The target is an FHA domain-containing protein from Atopobiaceae, possibly just one domain of it.

Target sequence: MLIDRQSGRTYTASAPRTVIGRERTPGGVVLHDPNVSRSHAELSHDGQGWRIRDLNSTNGTLVNDVDVDECPLRDGDLITLGLTNLEFREN

Starting nanobody, numbered sequentially along the chain: QVQLVESGGGLVQPGGSLRLSCAASGFTVENRLLAWFRQAPGKEREGVSWLSGGSGITTYVDSVKDRFTISRHNANNTVYLQMNMLKPEDTAIYYCAARVRLLRGGIPIYKIYWGQGTQVTVSS

Backbone model:
Amino acid sequence: MLIDRQSGRTYTASAPRTVIGRERTPGGVVLHDPNVSRSHAELSHDGQGWRIRDLNSTNGTLVNDVDVDECPLRDGDLITLGLTNLEFREN
Amino acid sequence: QVQLVESGGGLVQPGGSLRLSCAASGFTVENRLLAWFRQAPGKEREGVSWLSGGSGITTYVDSVKDRFTISRHNANNTVYLQMNMLKPEDTAIYYCAARVRLLRGGIPIYKIYWGQGTQVTVSS
Repeated sequence: MLIDRQSGRTYTASAPRTVIGRERTPGGVVLHDPNVSRSHAELSHDGQGWRIRDLNSTNGTLVNDVDVDECPLRDGDLITLGLTNLEFREN
Repeated sequence: QVQLVESGGGLVQPGGSLRLSCAASGFTVENRLLAWFRQAPGKEREGVSWLSGGSGITTYVDSVKDRFTISRHNANNTVYLQMNMLKPEDTAIYYCAARVRLLRGGIPIYKIYWGQGTQVTVSS
């Protein structure tokens, strides 16, 4: 689950893959931030845990304030895309 | 110390104009992702206008398009929001936001900073 820190709005990530971006995709998360790329980042679950991967975005993908290409996610990690802050929670 | 300070809010009649200023310190506004957000009573904070980094592309929500203009002035290190043809529905606290690059032990980090807000009230 992803929680927008500014609005409190929530989004559900679906295994095995969830795309986050401005463009609607099947099972994806749609953000209304114009500084977010159409297909910005991808969440995936490999059976052992969740990971996030940058999809060659214009403004980069940040995890806990650090620019990443791909990294594992832990409960409570902060994901930043454009000017959008999302808290990652493992329900 | 990174800081954003908004000013220029106030009480204005419908159809009037205001210019909000957001003075930045601790970083330069040049080539940064910059935005104005607002929060009306009883509503969620919403983005109003955005200025992209290097390209300088401006974006607006439909409700303010052609009435509001975001700009930056690099020499003053200030972000502006020109608001024209104001409506009662524009009544809100307006917040400036910036995505800032910092160093933490020599490692680049990026954070979104917010001002404390300035009140805009549009009332007869």

All structures and binding effects described here are computed predictions, not laboratory measurements.

Q: The starting nanobody is the first baseline. What does I109V/I112V do in its CDR3 loop?

A: The variant is predicted to bind worse, so the baseline stays. Each change shortens a branched hydrophobic side chain by one carbon. Neither design can be placed reliably on the target, so contacts cannot explain the difference.

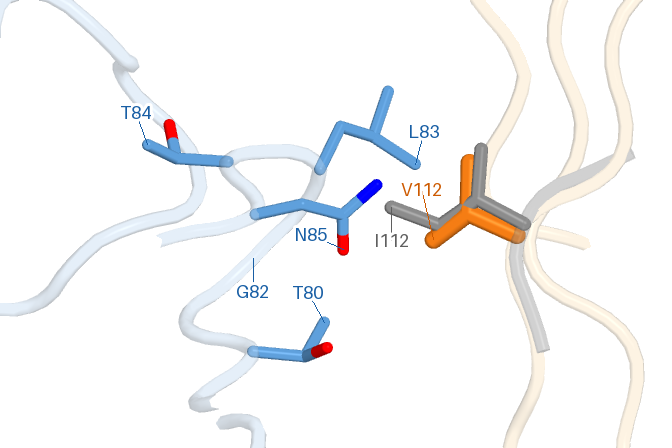
I112V near target T80, L83 and T84, with the old side chain gray, the new one orange and target residues blue. Only one of the repeated predictions is pictured each time, with dashes for its possible hydrogen bonds; a bond that most other predictions lack is treated as absent in the text.

Q: What follows from T59V/R99S, in CDR2 and CDR3?

A: The modelled interaction gets weaker, and the pair is dropped. Valine replaces threonine's hydroxyl with a methyl, while serine removes a long, positive side chain. The binding position remains uncertain, leaving the cause open.

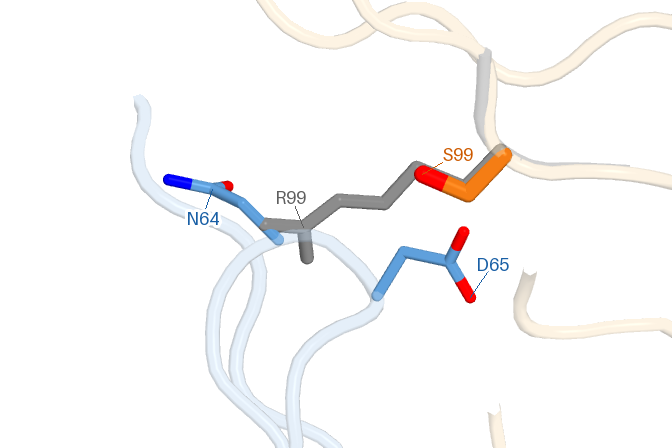
R99S near target N64 and D65, with the old binder laid onto the new pose.

Q: How does R32Q/K111Y, in CDR1 and CDR3, compare with the baseline?

A: It is expected to be a weaker binder and is set aside. Both changes remove a positive charge, but without a dependable model of either complex, no particular contact can be blamed.

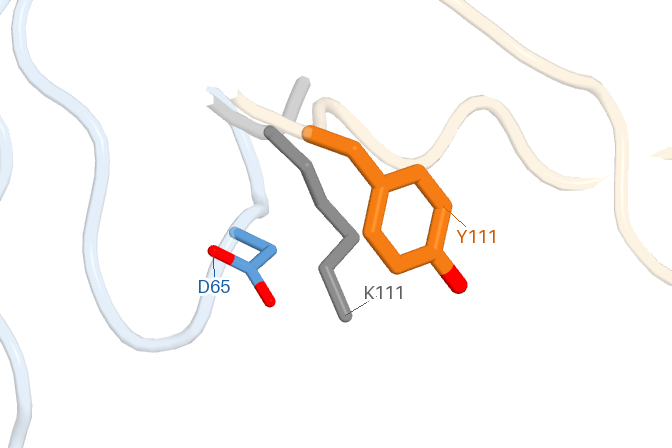
K111Y beside target D65.

Q: What happens with P108I/Y110H, both in CDR3?

A: The modelled interaction gets much stronger, and this becomes the baseline. A well-defined complex now appears. Binder H110 rests against target L62, hydrogen-bonds to target D67, and pairs its backbone with that of target D65. Binder I108 only grazes D65.

Histidine's compact, polar ring plausibly suits this mix of hydrophobic and acidic residues, and removing proline may free the loop to adjust. The step does not separate these effects.

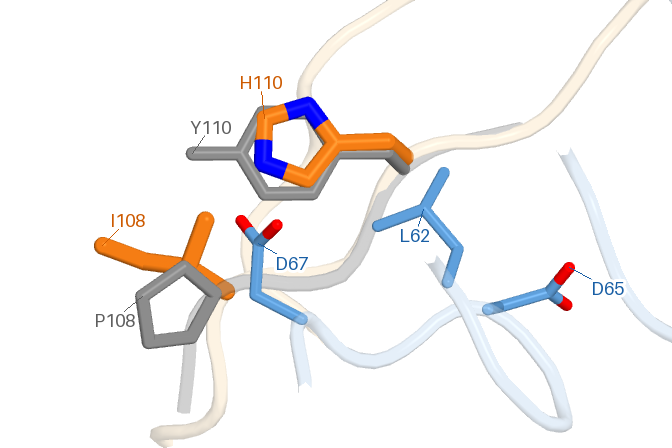
Y110H and P108I with target L62, D65 and D67.

Q: How does L34I/I109R fare in CDR1 and CDR3?

A: It is predicted to bind much worse and is discarded. In the baseline, binder L34 brushes target L83 and binder I109 lies against target D65. The variant has no reliable placement. Arginine near aspartate sounds attractive, but either its length or the new branching at binder position 34 could disturb the fit.

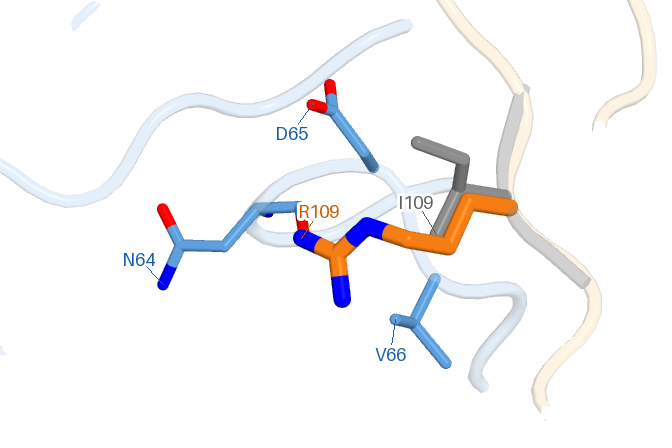
I109R near target N64, D65 and V66.

Q: What does I109V/I112V do on the present baseline?

A: The result is expected to be a weaker binder, so both isoleucines stay. Binder V109 still meets target D65. Binder I112 touches target T80 and L83, whereas V112 reaches only L83. That loss suggests isoleucine's extra carbon helps cover this patch.

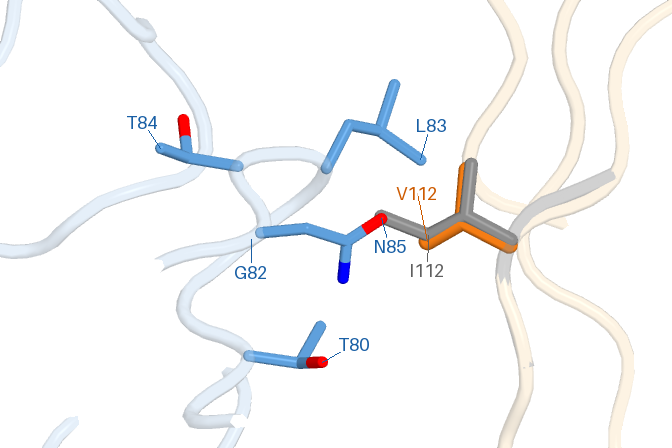
I112V with target T80, L83 and neighbouring residues.

Q: What is the effect of A35V/W50E, in CDR1 and CDR2?

A: The modelled interaction gets far weaker, and the baseline stands. Binder A35 lightly touches target L83, and binder W50 lies against target P34. After the changes, the complex is no longer well defined. Aromatic rings pack well with proline, and glutamate offers no such surface, though valine could also crowd a space sized for alanine.

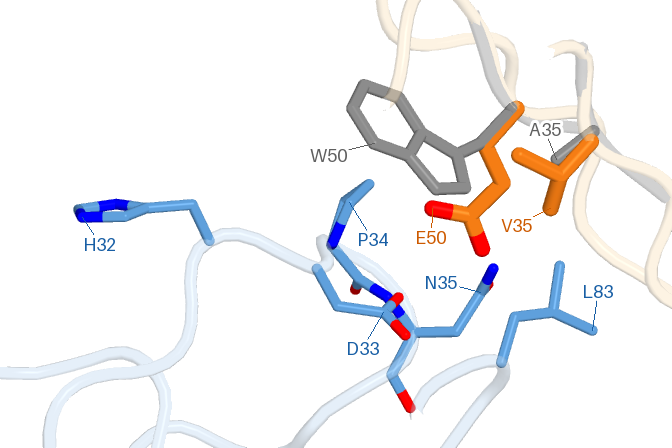
W50E and A35V near target P34 and L83, with the variant laid onto the earlier design's pose.

Q: What comes of H110G/I112T in CDR3?

A: This variant is predicted to bind far worse and is not kept. Its position on the target becomes uncertain. Glycine removes the ring that meets target L62 and may loosen the backbone paired with target D65. Threonine is smaller and more polar than the isoleucine covering target T80 and L83. Either loss could matter.

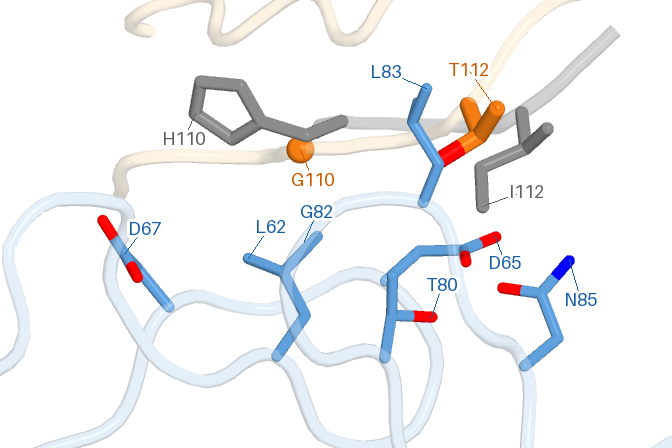
I112T and H110G with target L62, D65, D67, T80 and L83.

Q: How does T59I/K111W, in CDR2 and CDR3, turn out?

A: A much weaker binder is expected, so neither change carries forward. Baseline T59 contacts target P34, and K111 just reaches target D65. No trustworthy complex emerges for the variant. Isoleucine may be too large beside the proline, or tryptophan may be a poor neighbour for the aspartate.

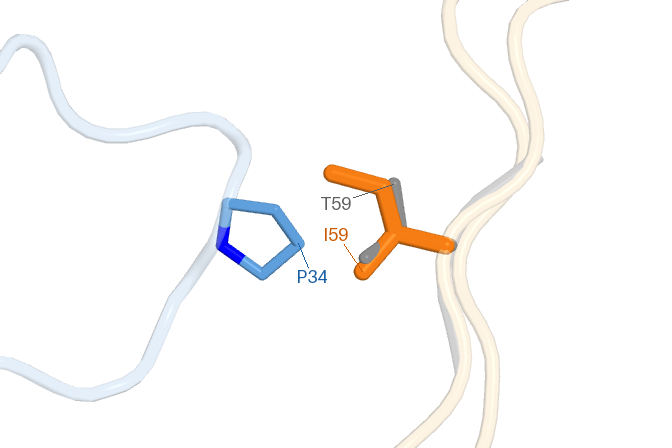
T59I beside target P34, with the variant laid onto the earlier design's pose.

Q: What does R99F/I112W do in CDR3?

A: The modelled interaction gets much weaker, and the pair is dropped. Binder R99 hydrogen-bonds to the backbone of target N59 and G82 and leans on target L62. Phenylalanine cannot donate those bonds, and tryptophan may overfill the space by target T80 and L83. The variant cannot be docked with confidence.

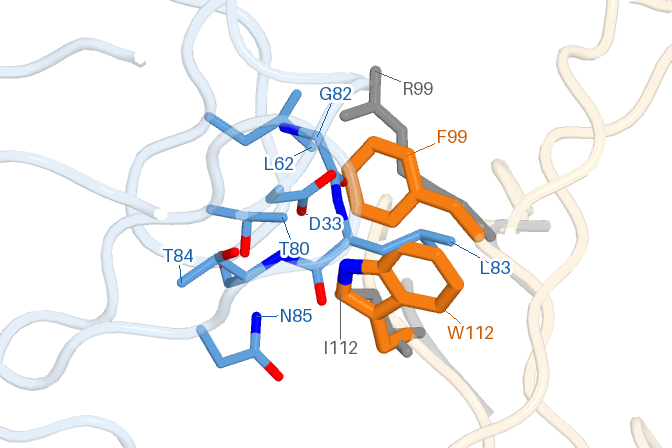
R99F and I112W near target L62, T80, G82 and L83, with the variant laid onto the earlier design's pose.

Q: What about L34I/W50R, in CDR1 and CDR2?

A: It is predicted to bind much worse, leaving the baseline in place. The light contact of binder L34 with target L83 and the packing of binder W50 with target P34 give way to an uncertain arrangement. Flexible, charged arginine may be a poor substitute for tryptophan's broad face. However, L34I also appears in another losing pair, so it remains a suspect.

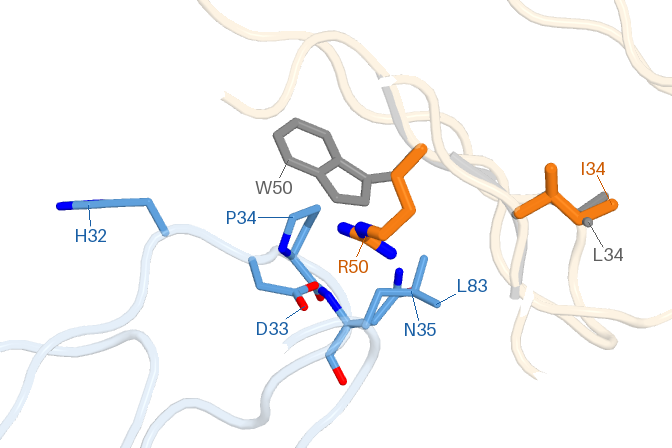
W50R and L34I near target P34 and L83, with the variant laid onto the earlier design's pose.

Q: Where does W50Y/H110Y, in CDR2 and CDR3, lead?

A: The variant is expected to be a far weaker binder and is set aside. Both positions stay aromatic, yet no dependable complex forms. Tyrosine offers target P34 less surface than tryptophan does, and it is bulkier than histidine beside target L62 and D67. Ring size and shape may matter at either site.

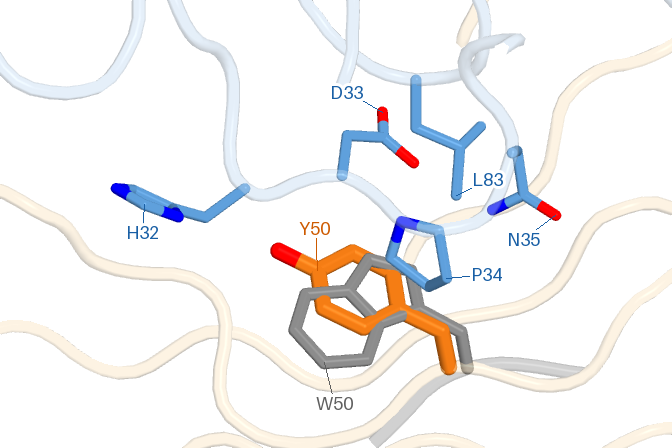
W50Y near target D33, P34 and N35.

Q: How does S52P/R99K, in CDR2 and CDR3, affect the design?

A: The modelled interaction gets far weaker, and both changes are discarded. Binder S52 only skims target N35, but proline could distort its loop. Lysine keeps the charge of binder R99 while lacking the forked tip that can bridge the backbone of target N59 and G82. The variant's placement is too uncertain to distinguish these explanations.

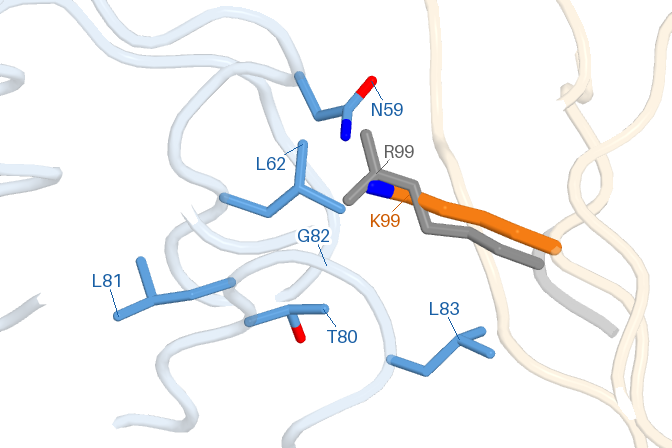
R99K with target N59, L62 and G82.

Q: What results from L33F/W50M, in CDR1 and CDR2?

A: Predicted binding is much worse, so the baseline holds. Binder L33 nestles among target N35, N59, G82 and L83, where a rigid phenyl ring may not fit. Methionine at binder position 50 stays hydrophobic but gives up the flat face against target P34. Again, the complex is poorly defined.

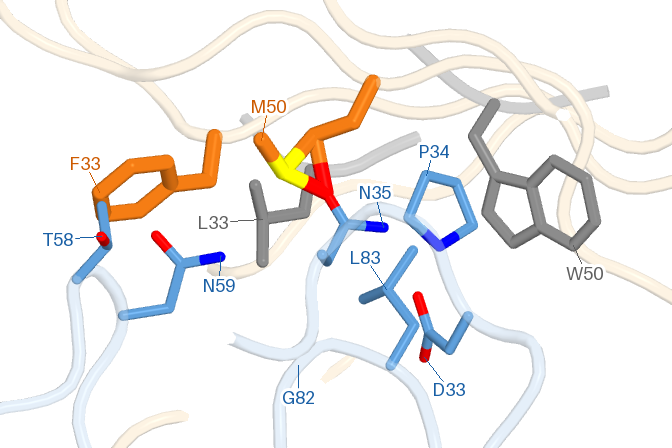
L33F and W50M with target P34, N35, N59, G82 and L83.

Q: How does R99M/K111R fare in CDR3?

A: It is expected to be a much weaker binder and is not kept. Binder R111 turns lysine's faint contact with target D65 into a salt bridge. Binder M99 touches target L62 and L83, but the hydrogen bonds to the backbone of target N59 and G82 are gone. Binder L33 also loses touch with target N59. These losses probably outweigh the new salt bridge.

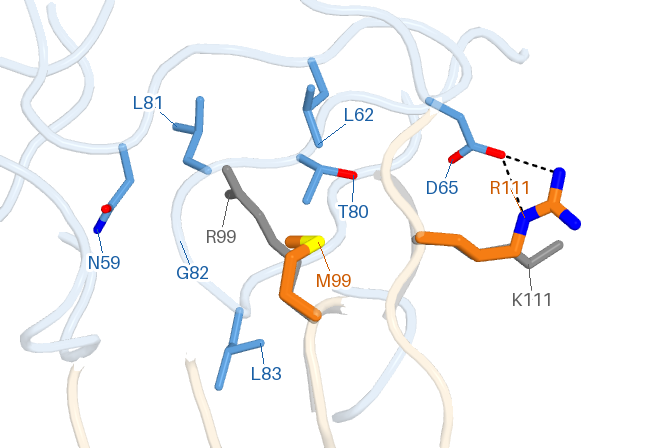
R99M and K111R with target N59, L62, D65, G82 and L83.

Q: What happens with L33M/S52V, in CDR1 and CDR2?

A: The design is predicted to bind better and becomes the baseline. Binder M33 retains leucine's contacts with target N35, N59, G82 and L83. Binder V52 presses against target P34, where serine only skimmed N35, and the backbone of binder G53 gains a hydrogen bond to target N35. Added nonpolar cover for the proline and methionine's flexibility could both contribute.

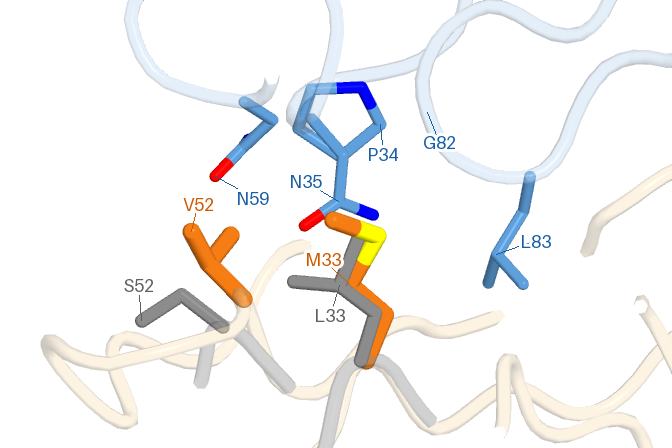
L33M and S52V with target P34, N35, N59, G82 and L83.

Q: What does M33R/L34V do in CDR1?

A: The modelled interaction gets much weaker, so M33 and L34 stay. The variant has no reliable position on the target. Arginine would bring a charge into the uncharged site around target N35, N59, G82 and L83. Valine shortens binder L34, which only brushes target L83 but may support the nanobody's own fold.

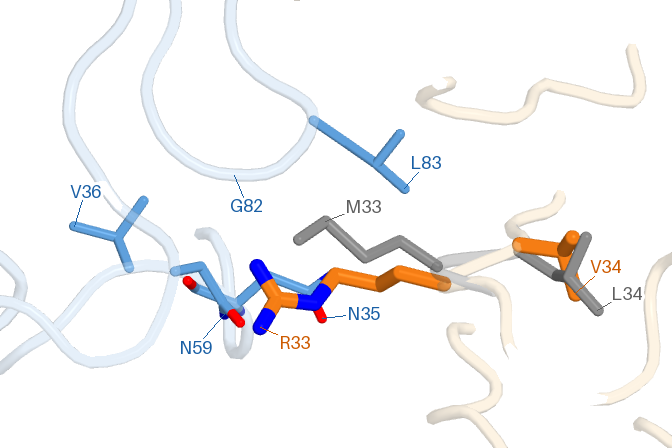
M33R and L34V near target N35, N59, G82 and L83, with the variant laid onto the earlier design's pose.

Q: How does M33I/H110Y, in CDR1 and CDR3, compare?

A: It is predicted to bind far worse and is dropped. Binder I33 keeps target N35, N59 and L83 but misses G82, perhaps because it branches close to the backbone. Binder Y110 preserves histidine's contact with target L62 and its backbone bond to target D65; the bond to D67 is already absent in this baseline. Binder R99 loses contact with target L62. These modest shifts do not fully explain so large a decline.

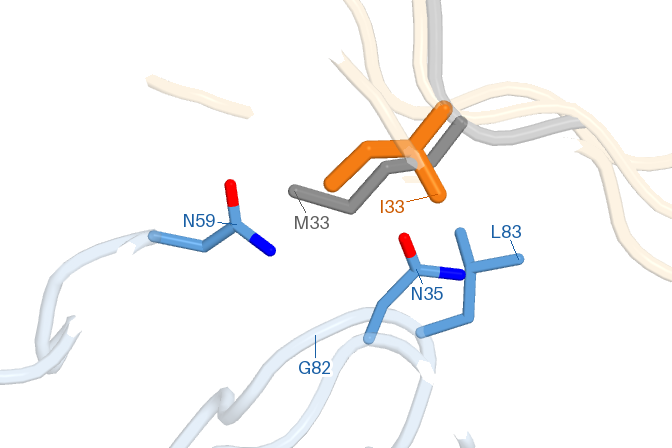
M33I with target N35, N59, G82 and L83.

Q: What is the effect of T59V/K111R, in CDR2 and CDR3?

A: The variant is expected to be a stronger binder and becomes the baseline. Binder V59 keeps threonine's contact with target P34, with a wholly nonpolar side chain of similar size. Binder R111 lies along target D65 and forms a salt bridge, where lysine hardly reached. Each change earlier accompanied a replacement of R99 in a losing pair, which suggests that a partner can mask a useful change. Neither is isolated here.

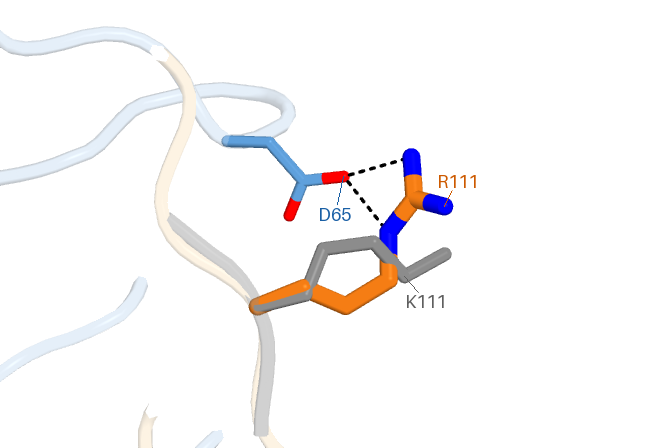
K111R beside target D65.

The best design carries L33M/S52V/T59V/P108I/Y110H/K111R. It has a confidently modelled interface and is predicted to bind far better than the starting nanobody.

Final sequence: QVQLVESGGGLVQPGGSLRLSCAASGFTVENRMLAWFRQAPGKEREGVSWLVGGSGITVYVDSVKDRFTISRHNANNTVYLQMNMLKPEDTAIYYCAARVRLLRGGIIIHRIYWGQGTQVTVSS

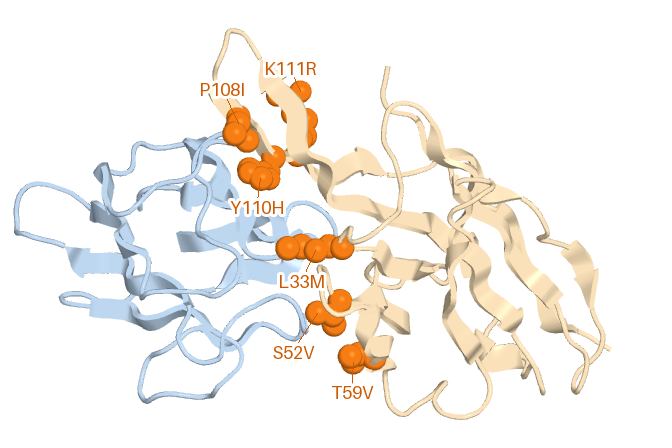
The whole final complex, with the target pale blue, the binder pale orange and side chains that differ from the start as orange spheres.

Q: What does this target want from a binder?

A: The predictions favor nonpolar cover for target P34, supplied by binder W50, V52 and V59, with the backbone of binder G53 bonding to target N35. They favor methionine or leucine at binder position 33, among target N35, N59, G82 and L83. In CDR3, binder R99 donates hydrogen bonds to the backbone of target N59 and G82, while binder I112 covers target T80, L83 and T84.

Around target D65, the favored arrangement is packing from binder I109, a salt bridge from R111 and a backbone bond from H110, whose ring meets target L62. The framework also takes part, although no step changes these residues: binder E44 touches target S7 and forms a salt bridge with target R9, and binder R45 and W114 contact target Q6.

The predictions disfavor designs that replace binder W50, R99, H110 or I112, put an aromatic, charged or beta-branched residue at position 33, or alter L34. Because every step pairs two changes, these warnings are inferences about individual positions.